# Designing a nanobody against a Bacillales glyoxalase-domain protein

The target was a glyoxalase/fosfomycin resistance/dioxygenase domain-containing protein from Bacillales.

Target sequence: MDGQVIFFFMPVKDLKQAKQLYRDTLGLTESWREGDKIVGFKLPNTDIELMVEEVSEGTPSAPGPIFLVPSVQDIYEKGSDTLQFIDEPGETPDGLWLSAKDDSGNGIYFTDESKATANA

Starting nanobody, numbered sequentially along the chain: DVQLVESGGGLVQAGGSLRLSCAASGFSLKTFNTYWGRQAPGKGREWVSGILRIGGKIAYASSVKGRFTISRDNAKNTLYLQMNNLKPEDTALYYCARHLQPVPGGEYWGQGTQVTVSS

Backbone model:
């Protein structure tokens, strides 16, 4: 697969408690925030960041890598017996987003830059 | 706090040059797709140039290609736009932006810096 991991998605119940763990106990550096529900933490020895997002209780979210790929739509159309899409692709500022789980229940996420490429 | 602060705008004669700066704080520019855009009076926002996070790919709108050069200094956390051979139609409010690629609504724009090109 042509692609690069850009974030590791980490769904949490309570962002304040998660910040106490990742920032205060584990000593990770907070890199950025998006609204009140998402915080990015730098990871040591890599450019990949932990994307910590507070999710509602009962939301079927699983932690996992976020891949930047050439085309989310191609992945969605091809599919796989062991790749279960949670929803249809959604829109992001620069492209599409696609959430999936493998057959073990791990999260696997895809995004592309289809809007950014179209603007270039 | 996330901030994008543009500077370097002003009044310049046609054929002249300006260098715009966009100082970022509260986040690292290299983590995001970063762009310059502009808005001329009475017109909508126009995408001008960008640097994509992955691979550092650089792109330009056709109207500025060959005249404008985008660059990024990660140590200074600053995005630049070198504008050469300016034309009156380049007159606009210029702003920088960053997009958080995997998040819907993950874009943030600065307030902009005015560039006015006199004929």
């Amino acid at each position: 697969m042509d692609g690069q991991v850009i974030f590791f998605f980490m769904p949490v119940k309570d962002l304040k408690q998660a910040k106490q763990l990742y920032r205060d106990t584990l000593g990770l550096t907070e890199s950025w925030r998006e609204g009140d529900k998402i915080v990015g933490f730098k990871l040591p020895n890599t450019d990949i960041e932990l994307m910590v997002e507070e999710v509602s209780e009962g939301t079927p979210s699983a932690p996992g890598p976020i891949f930047l790929v050439p085309s989310v739509q191609d992945i969605y159309e091809k599919g796989s017996d062991t790749l279960q899409f949670i929803d249809e692709p959604g829109e992001t500022p620069d492209g599409l987003w696609l959430s999936a789980k493998d057959d073990s229940g791990n999260g696997i996420y895809f995004t592309d830059e289809s809007k950014a490429t179209a603007n270039a | 706090d996330v901030q994008l602060v543009e500077s370097g705008g002003g009044l310049v004669q046609a054929g002249g040059s300006l260098r715009l700066s966009c100082a970022a704080s509260g986040f690292s520019l290299k983590t995001f797709n970063t762009y310059w855009g502009r808005q001329a009076p009475g017109k909508g926002r126009e995408w001008v140039s960008g640097i994509l996070r992955i691979g550092g790919k650089i792109a330009y709108a056709s109207s500025v290609k060959g005249r404008f050069t985008i660059s990024r200094d990660n140590a200074k956390n600053t995005l630049y736009l070198q504008m050469n051979n300016l034309k009156p139609e380049d007159t606009a409010l210029y702003y920088c932006a960053r997009h958080l690629q995997p998040v819907p609504g993950g874009e943030y724009w600065g307030q902009g810096t005015q560039v006015t090109v006199s004929s």

Every structure and outcome here reflects a model's prediction of the interface, and none was measured in a lab.

1. The first design changed proline 104 to isoleucine and glycine 105 to tyrosine in the nanobody's CDR3 loop, and was predicted to impair binding. Neither it nor the starting nanobody could be placed reliably on the target, so no contacts explained the difference. The starting sequence remained the incumbent, the best design so far.

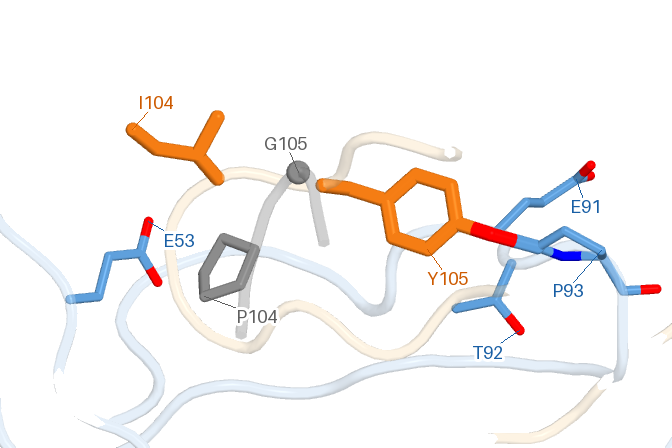
Proline 104 to isoleucine and glycine 105 to tyrosine (old side chains gray, new orange) with target Glu53, Glu91, Thr92 and Pro93 (blue), the old binder laid onto the new pose. Only one of the repeated predictions is pictured each time, with dashes for its possible hydrogen bonds; only those that persist from model to model count as bonds in the text.

2. Pairing phenylalanine 32 to threonine in CDR1 with glycine 105 to tyrosine was also predicted to impair binding. The pose stayed uncertain. Both designs so far had put a large ring in place of a flexible glycine, but neither tested that mutation alone.

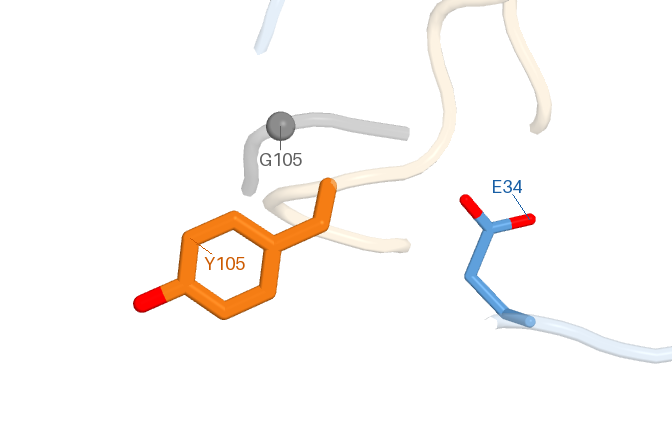
Glycine 105 to tyrosine, with target Glu34.

3. Lysine 30 to tyrosine, in CDR1, left predicted binding about the same. The tyrosine found no consistent partner on the target, and the incumbent kept its lysine.

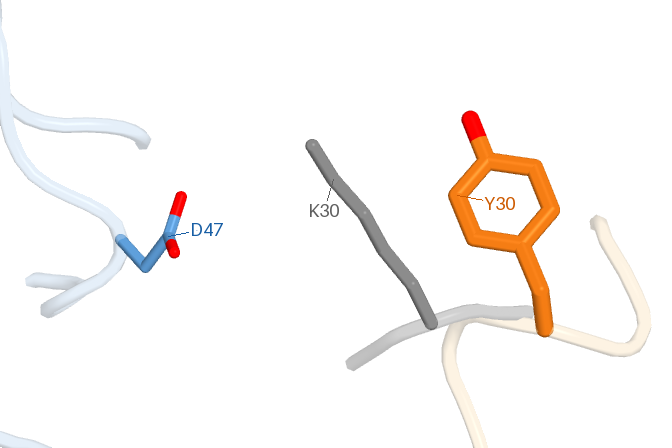
Lysine 30 to tyrosine, with target Asp47.

4. Arginine 98 to asparagine and proline 102 to alanine were together predicted to impair binding. CDR3 gave up a positive charge and a backbone constraint, but without a dependable pose neither loss could be tied to the result.

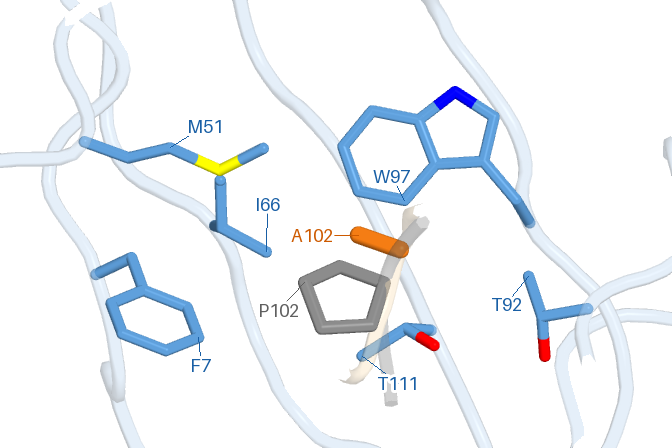
Proline 102 to alanine, with target residues including Phe7, Met51 and Trp97.

5. With phenylalanine 27 to serine in CDR1 and glutamine 101 to lysine in CDR3, the prediction was again for impaired binding. The pair removed an aromatic ring and added a positive charge, and the nanobody's placement remained unresolved.

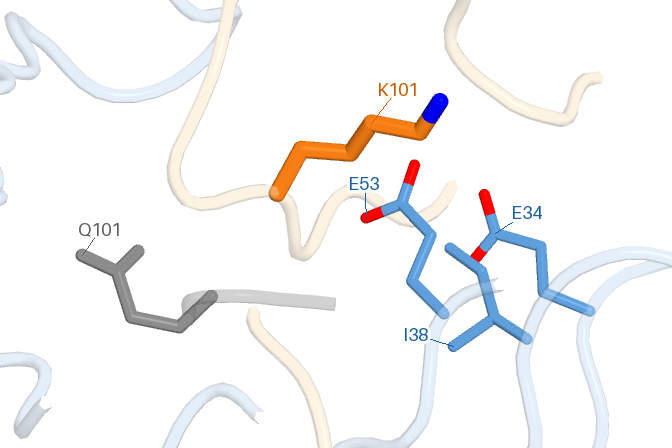
Glutamine 101 to lysine, with target Glu34, Ile38 and Glu53, the old binder laid onto the new pose.

6. Next came tyrosine 35 to glutamate in CDR1 and glutamine 101 to leucine, a combination predicted to impair binding. An extra negative charge might have suited this acidic target poorly, though there were no trustworthy contacts to support that guess.

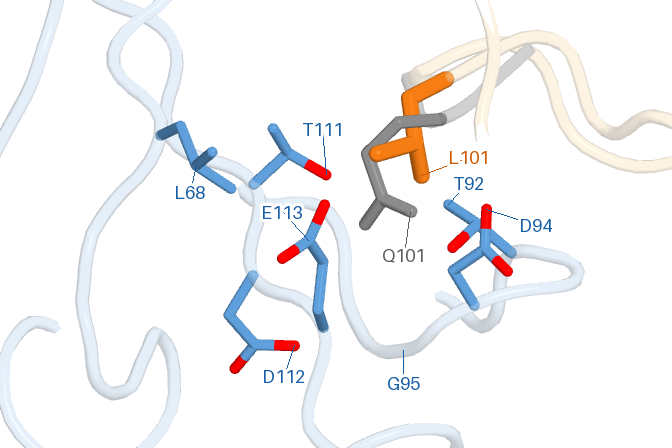
Glutamine 101 to leucine, with target residues including Thr92, Asp94, Thr111 and Glu113.

7. In CDR2, leucine 52 to histidine and arginine 53 to lysine were predicted to impair binding. One made a hydrophobic position more polar, while the other kept its charge in a different shape. The pose was too uncertain to show which mattered.

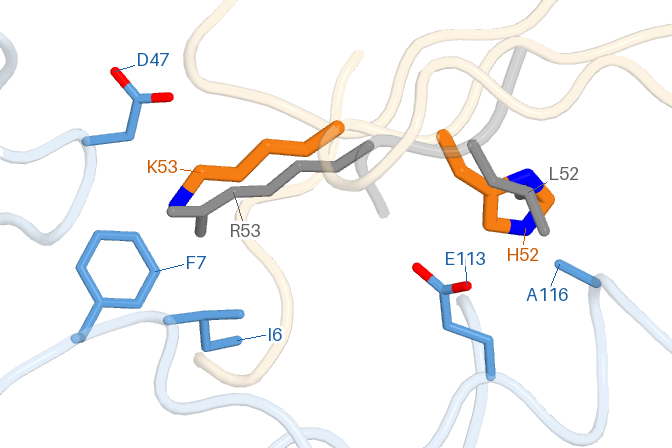
Leucine 52 to histidine and arginine 53 to lysine, with target Ile6, Phe7, Asp47, Glu113 and Ala116.

8. Tyrosine 35 to threonine in CDR1 and leucine 100 to serine in CDR3 were predicted to improve binding, and this design became the incumbent. The nanobody now had a defined pose, yet its Thr35 made no lasting contact and its Ser100 only grazed target Asp94. Direct contacts therefore explained little. The smaller side chains may have let the loops settle against the target.

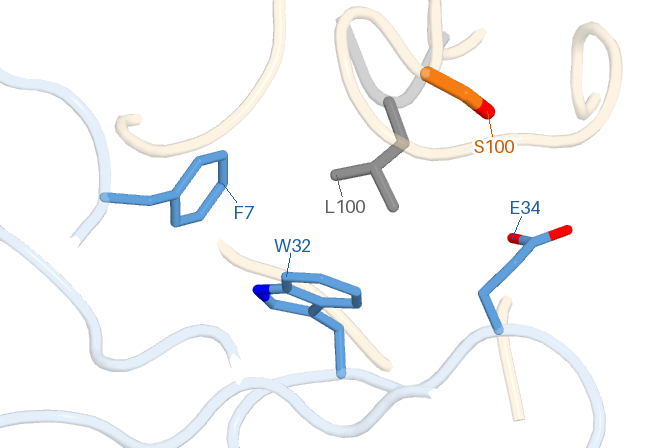
Leucine 100 to serine, with target Phe7, Trp32 and Glu34.

9. Two CDR3 mutations, glutamine 101 to phenylalanine and valine 103 to arginine, were predicted to improve binding further, and both were carried forward. Gln101 had hydrogen-bonded to target Thr92 and Thr111 and the backbone of Asp94 and Asp112. The phenylalanine instead packed against target Phe7, Met51 and Thr111, a largely nonpolar patch suited to a ring. Val103 had rested on target Trp32, Glu34 and Met51, whereas the arginine formed a salt bridge with target Glu53. The pose shifted too: binder Asn33, Trp47 and Leu52 gained contacts with target Asp94, Thr117 and Ala118, respectively, while binder Thr31, Phe32 and Ile54 lost theirs with target Glu49, Phe7 and Ile6. Neither mutation could be credited alone.

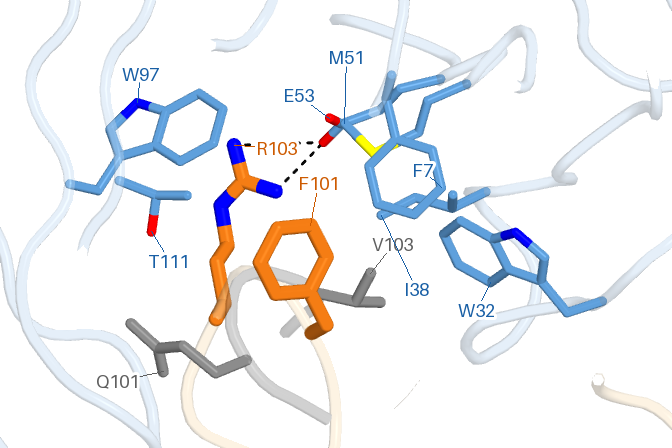
Glutamine 101 to phenylalanine and valine 103 to arginine, with target residues including Phe7, Met51, Glu53 and Thr111, the old binder laid onto the new pose.

10. Changing asparagine 33 to phenylalanine in CDR1 was predicted to impair binding. The asparagine had hydrogen-bonded to target Asp94 and Glu113, while the ring merely lay against target Asp94 and Ala116. Packing elsewhere was both gained and lost. The likeliest cost was depriving two carboxylates of a hydrogen-bond donor.

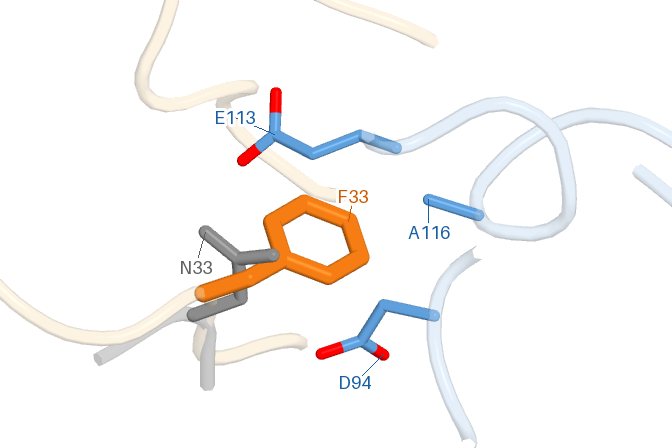
Asparagine 33 to phenylalanine, with target Asp94, Glu113 and Ala116.

11. Isoleucine 54 to threonine in CDR2, combined with serine 100 to isoleucine, was predicted to impair binding severely. Ile54 had packed against target Gln4 and Leu68, and Ser100 had brushed target Glu34 and Pro93. Afterward there was no reliable pose. Less hydrophobic surface at 54, renewed bulk at 100, or both could have been responsible.

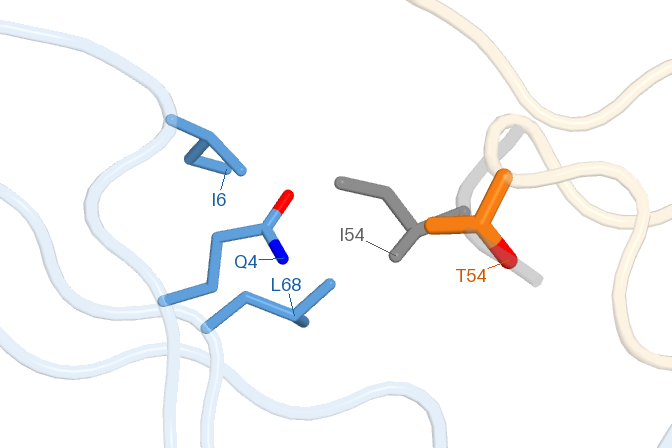
Isoleucine 54 to threonine, with target Gln4, Ile6 and Leu68, the variant laid onto the earlier design's pose.

12. Predicted binding hardly moved with glycine 26 to glutamate in CDR1. Both residues only skimmed target Ser31, Trp32 and Arg33, suggesting a tolerant spot at the rim. Binder Phe27 gained a backbone-to-backbone hydrogen bond with target Ser31, but the incumbent stood.

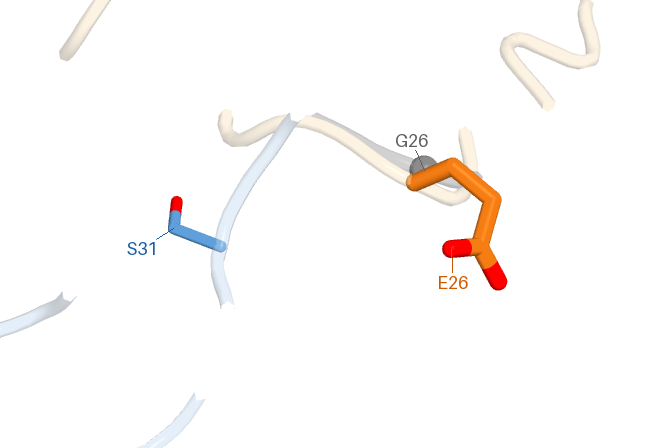
Glycine 26 to glutamate, with target Ser31.

13. Serine 28 to leucine in CDR1 and phenylalanine 101 to methionine were predicted to impair binding greatly. Ser28 had made only glancing contact with target Ser31 and Lys42, whereas Phe101 had sat against target Phe7, Met51 and Thr111. The new design could not be placed with confidence. A flexible methionine may have been a poor substitute for the flat ring, though the leucine could also have contributed.

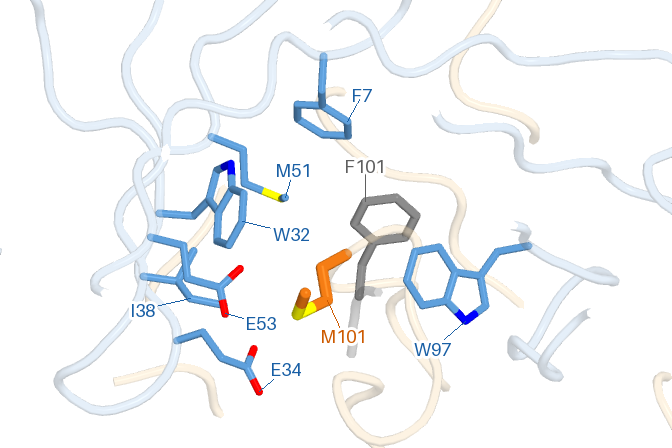
Phenylalanine 101 to methionine, with target residues including Phe7, Trp32, Met51 and Trp97.

14. Lysine 57 to arginine in CDR2, with phenylalanine 101 to leucine, was likewise predicted to impair binding sharply, and the pose became uncertain. Lys57 had scarcely reached target Ala118, and arginine preserved its charge. Suspicion again fell on losing the ring beside target Phe7, although that mutation was not isolated.

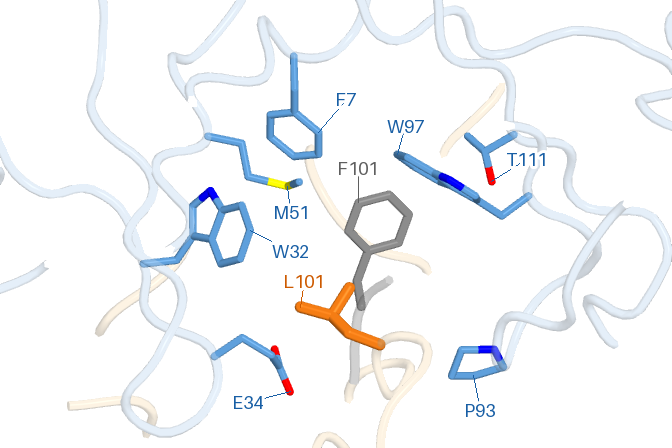
Phenylalanine 101 to leucine, with target residues including Phe7, Met51, Trp97 and Thr111, the variant laid onto the earlier design's pose.

15. For alanine 59 to tryptophan in CDR2 and proline 104 to histidine, the prediction was heavily impaired binding. Ala59 had packed against target Ala118 and Pro104 against target Glu91, and no dependable pose survived their replacement. Tryptophan may have crowded a close fit, or CDR3 may have needed the proline's stiffness.

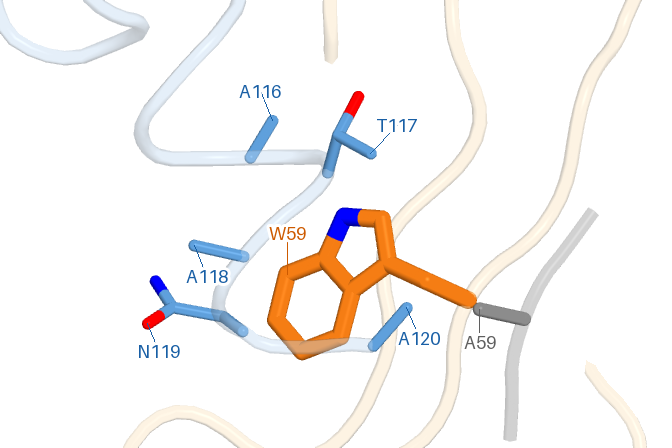
Alanine 59 to tryptophan, with target Ala116 through Ala120.

16. Threonine 31 to asparagine in CDR1 and proline 102 to glycine in CDR3 were predicted to impair binding by a wide margin. Thr31 had leaned on target Phe7 and Pro102 on target Trp97, but the new design had no clear placement. Proline packs well against aromatic rings and restrains a loop, while glycine offers neither the side chain nor the restraint.

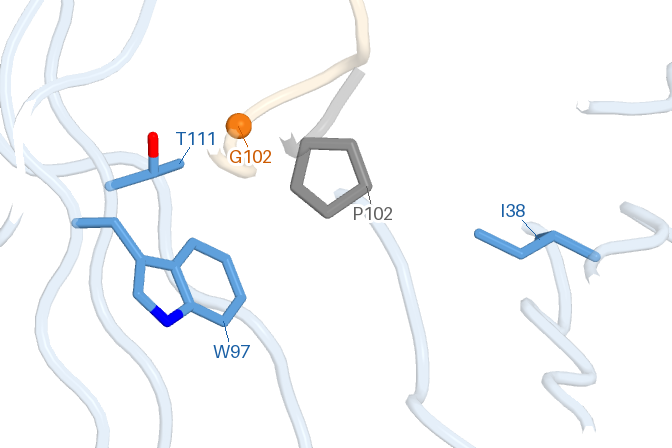
Proline 102 to glycine, with target Ile38, Trp97 and Thr111.

17. Threonine 31 to asparagine alone was predicted to improve binding, and joined the incumbent. The asparagine kept the contact with target Phe7 and added a hydrogen bond to target Glu49, plausibly because its amide reached farther than the hydroxyl. Binder Phe32, Asn33 and Ile54 gained packing against target Phe7, Asp94 and Ile6, respectively, while binder His99 and Phe101 lost theirs against target Pro93 and Met51. This result implicated the glycine at 102 in the previous design's decline.

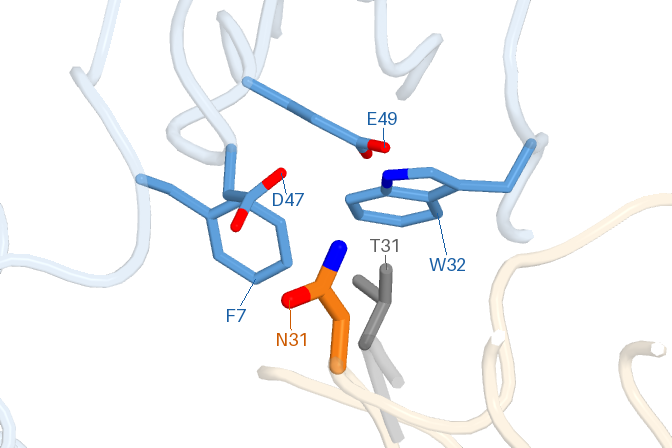
Threonine 31 to asparagine, with target Phe7, Trp32, Asp47 and Glu49.

18. Serine 28 to threonine and threonine 35 to tyrosine, both in CDR1, left predicted binding essentially unchanged and were not kept. Thr28 hydrogen-bonded to target Ser31 and Glu49, which the serine had only grazed, and position 35 still had no steady partner. Binder His99 moved its packing from target Asp94 to Pro93, and binder Phe101 lost its packing against target Trp97, perhaps offsetting the new bonds. Tolerance of the restored tyrosine hinted that Ser100 had mattered more in design 8.

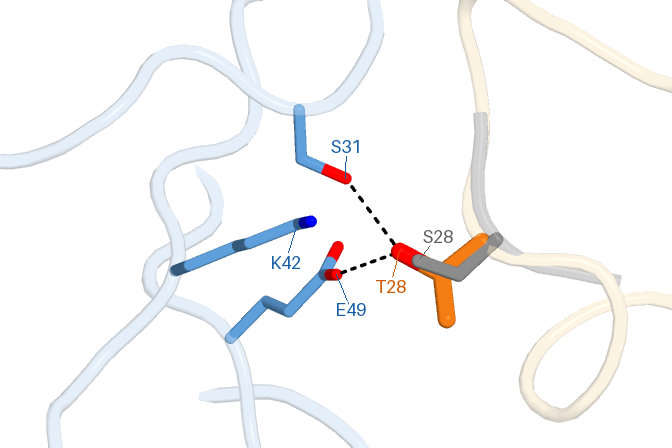
Serine 28 to threonine, with target Ser31, Lys42 and Glu49.

19. Combining serine 28 to threonine with proline 104 to asparagine was predicted to impair binding severely. This time Thr28 made only the faint contacts that serine had. Either residue at 104 just brushed target Glu91, Thr92 and Pro93, and binder Lys57 lost its packing against target Asn119. Such small changes did not explain so large a drop. Since Thr28 had been tolerated in design 18, losing the proline's hold on loop shape was the likelier cause.

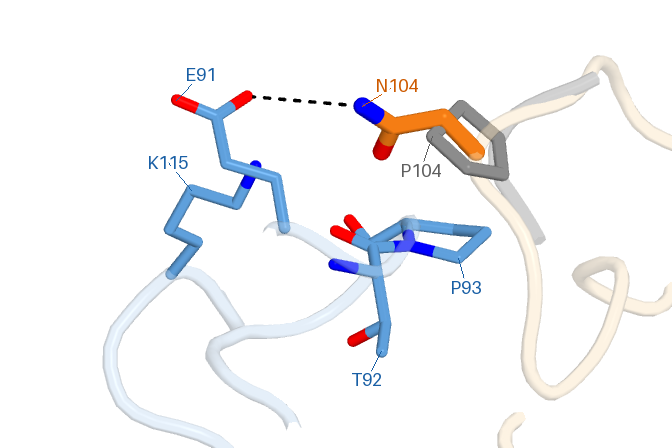
Proline 104 to asparagine, with target Glu91, Thr92, Pro93 and Lys115.

Design 17 was the best overall, predicted to bind far better than the start, with moderate confidence in its interface. It carried threonine 31 to asparagine, tyrosine 35 to threonine, leucine 100 to serine, glutamine 101 to phenylalanine and valine 103 to arginine.

Final sequence: DVQLVESGGGLVQAGGSLRLSCAASGFSLKNFNTTWGRQAPGKGREWVSGILRIGGKIAYASSVKGRFTISRDNAKNTLYLQMNNLKPEDTALYYCARHSFPRPGGEYWGQGTQVTVSS

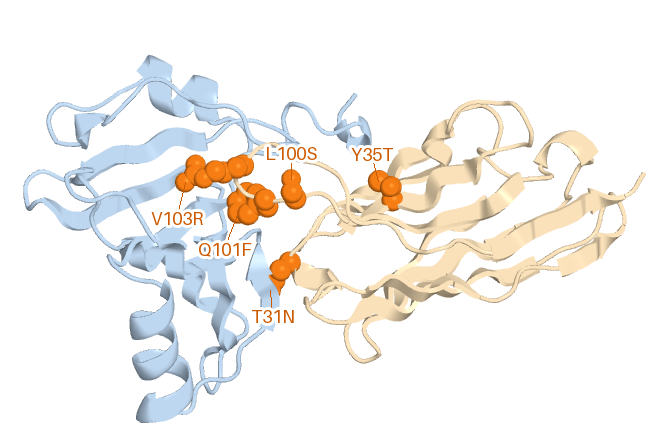
The whole final complex, with the target pale blue, the binder pale orange and side chains that differ from the start as orange spheres.

Against this target, the predictions favored a nonpolar center with polar and positive partners for the surrounding acids. Binder Phe101 packed against target Phe7, Trp97 and Thr111, binder Pro102 against target Ile38, Met51 and Trp97, and binder Phe32 against target Phe7 and Trp32. Binder Ile54 covered target Ile6 and Leu68, while binder Trp47, Leu52, Lys57 and Ala59 met the target's C-terminal helix.

Among the polar contacts, binder Asn31 hydrogen-bonded to target Glu49, and binder Asn33 to target Asp94 and Glu113. Single mutations supported a small amide at both positions. Binder Lys30, Arg53, Arg98 and Arg103 formed modelled salt bridges with target Asp47, Glu113, Glu34 and Glu53, respectively, though none was tested alone in this pose.

The predictions argued most directly against phenylalanine at binder position 33 and glycine at 102. On the weaker evidence of paired mutations, they favored an aromatic ring over an aliphatic chain at 101, a hydrophobic side chain at 54, small residues at 59 and 100, and proline at 104.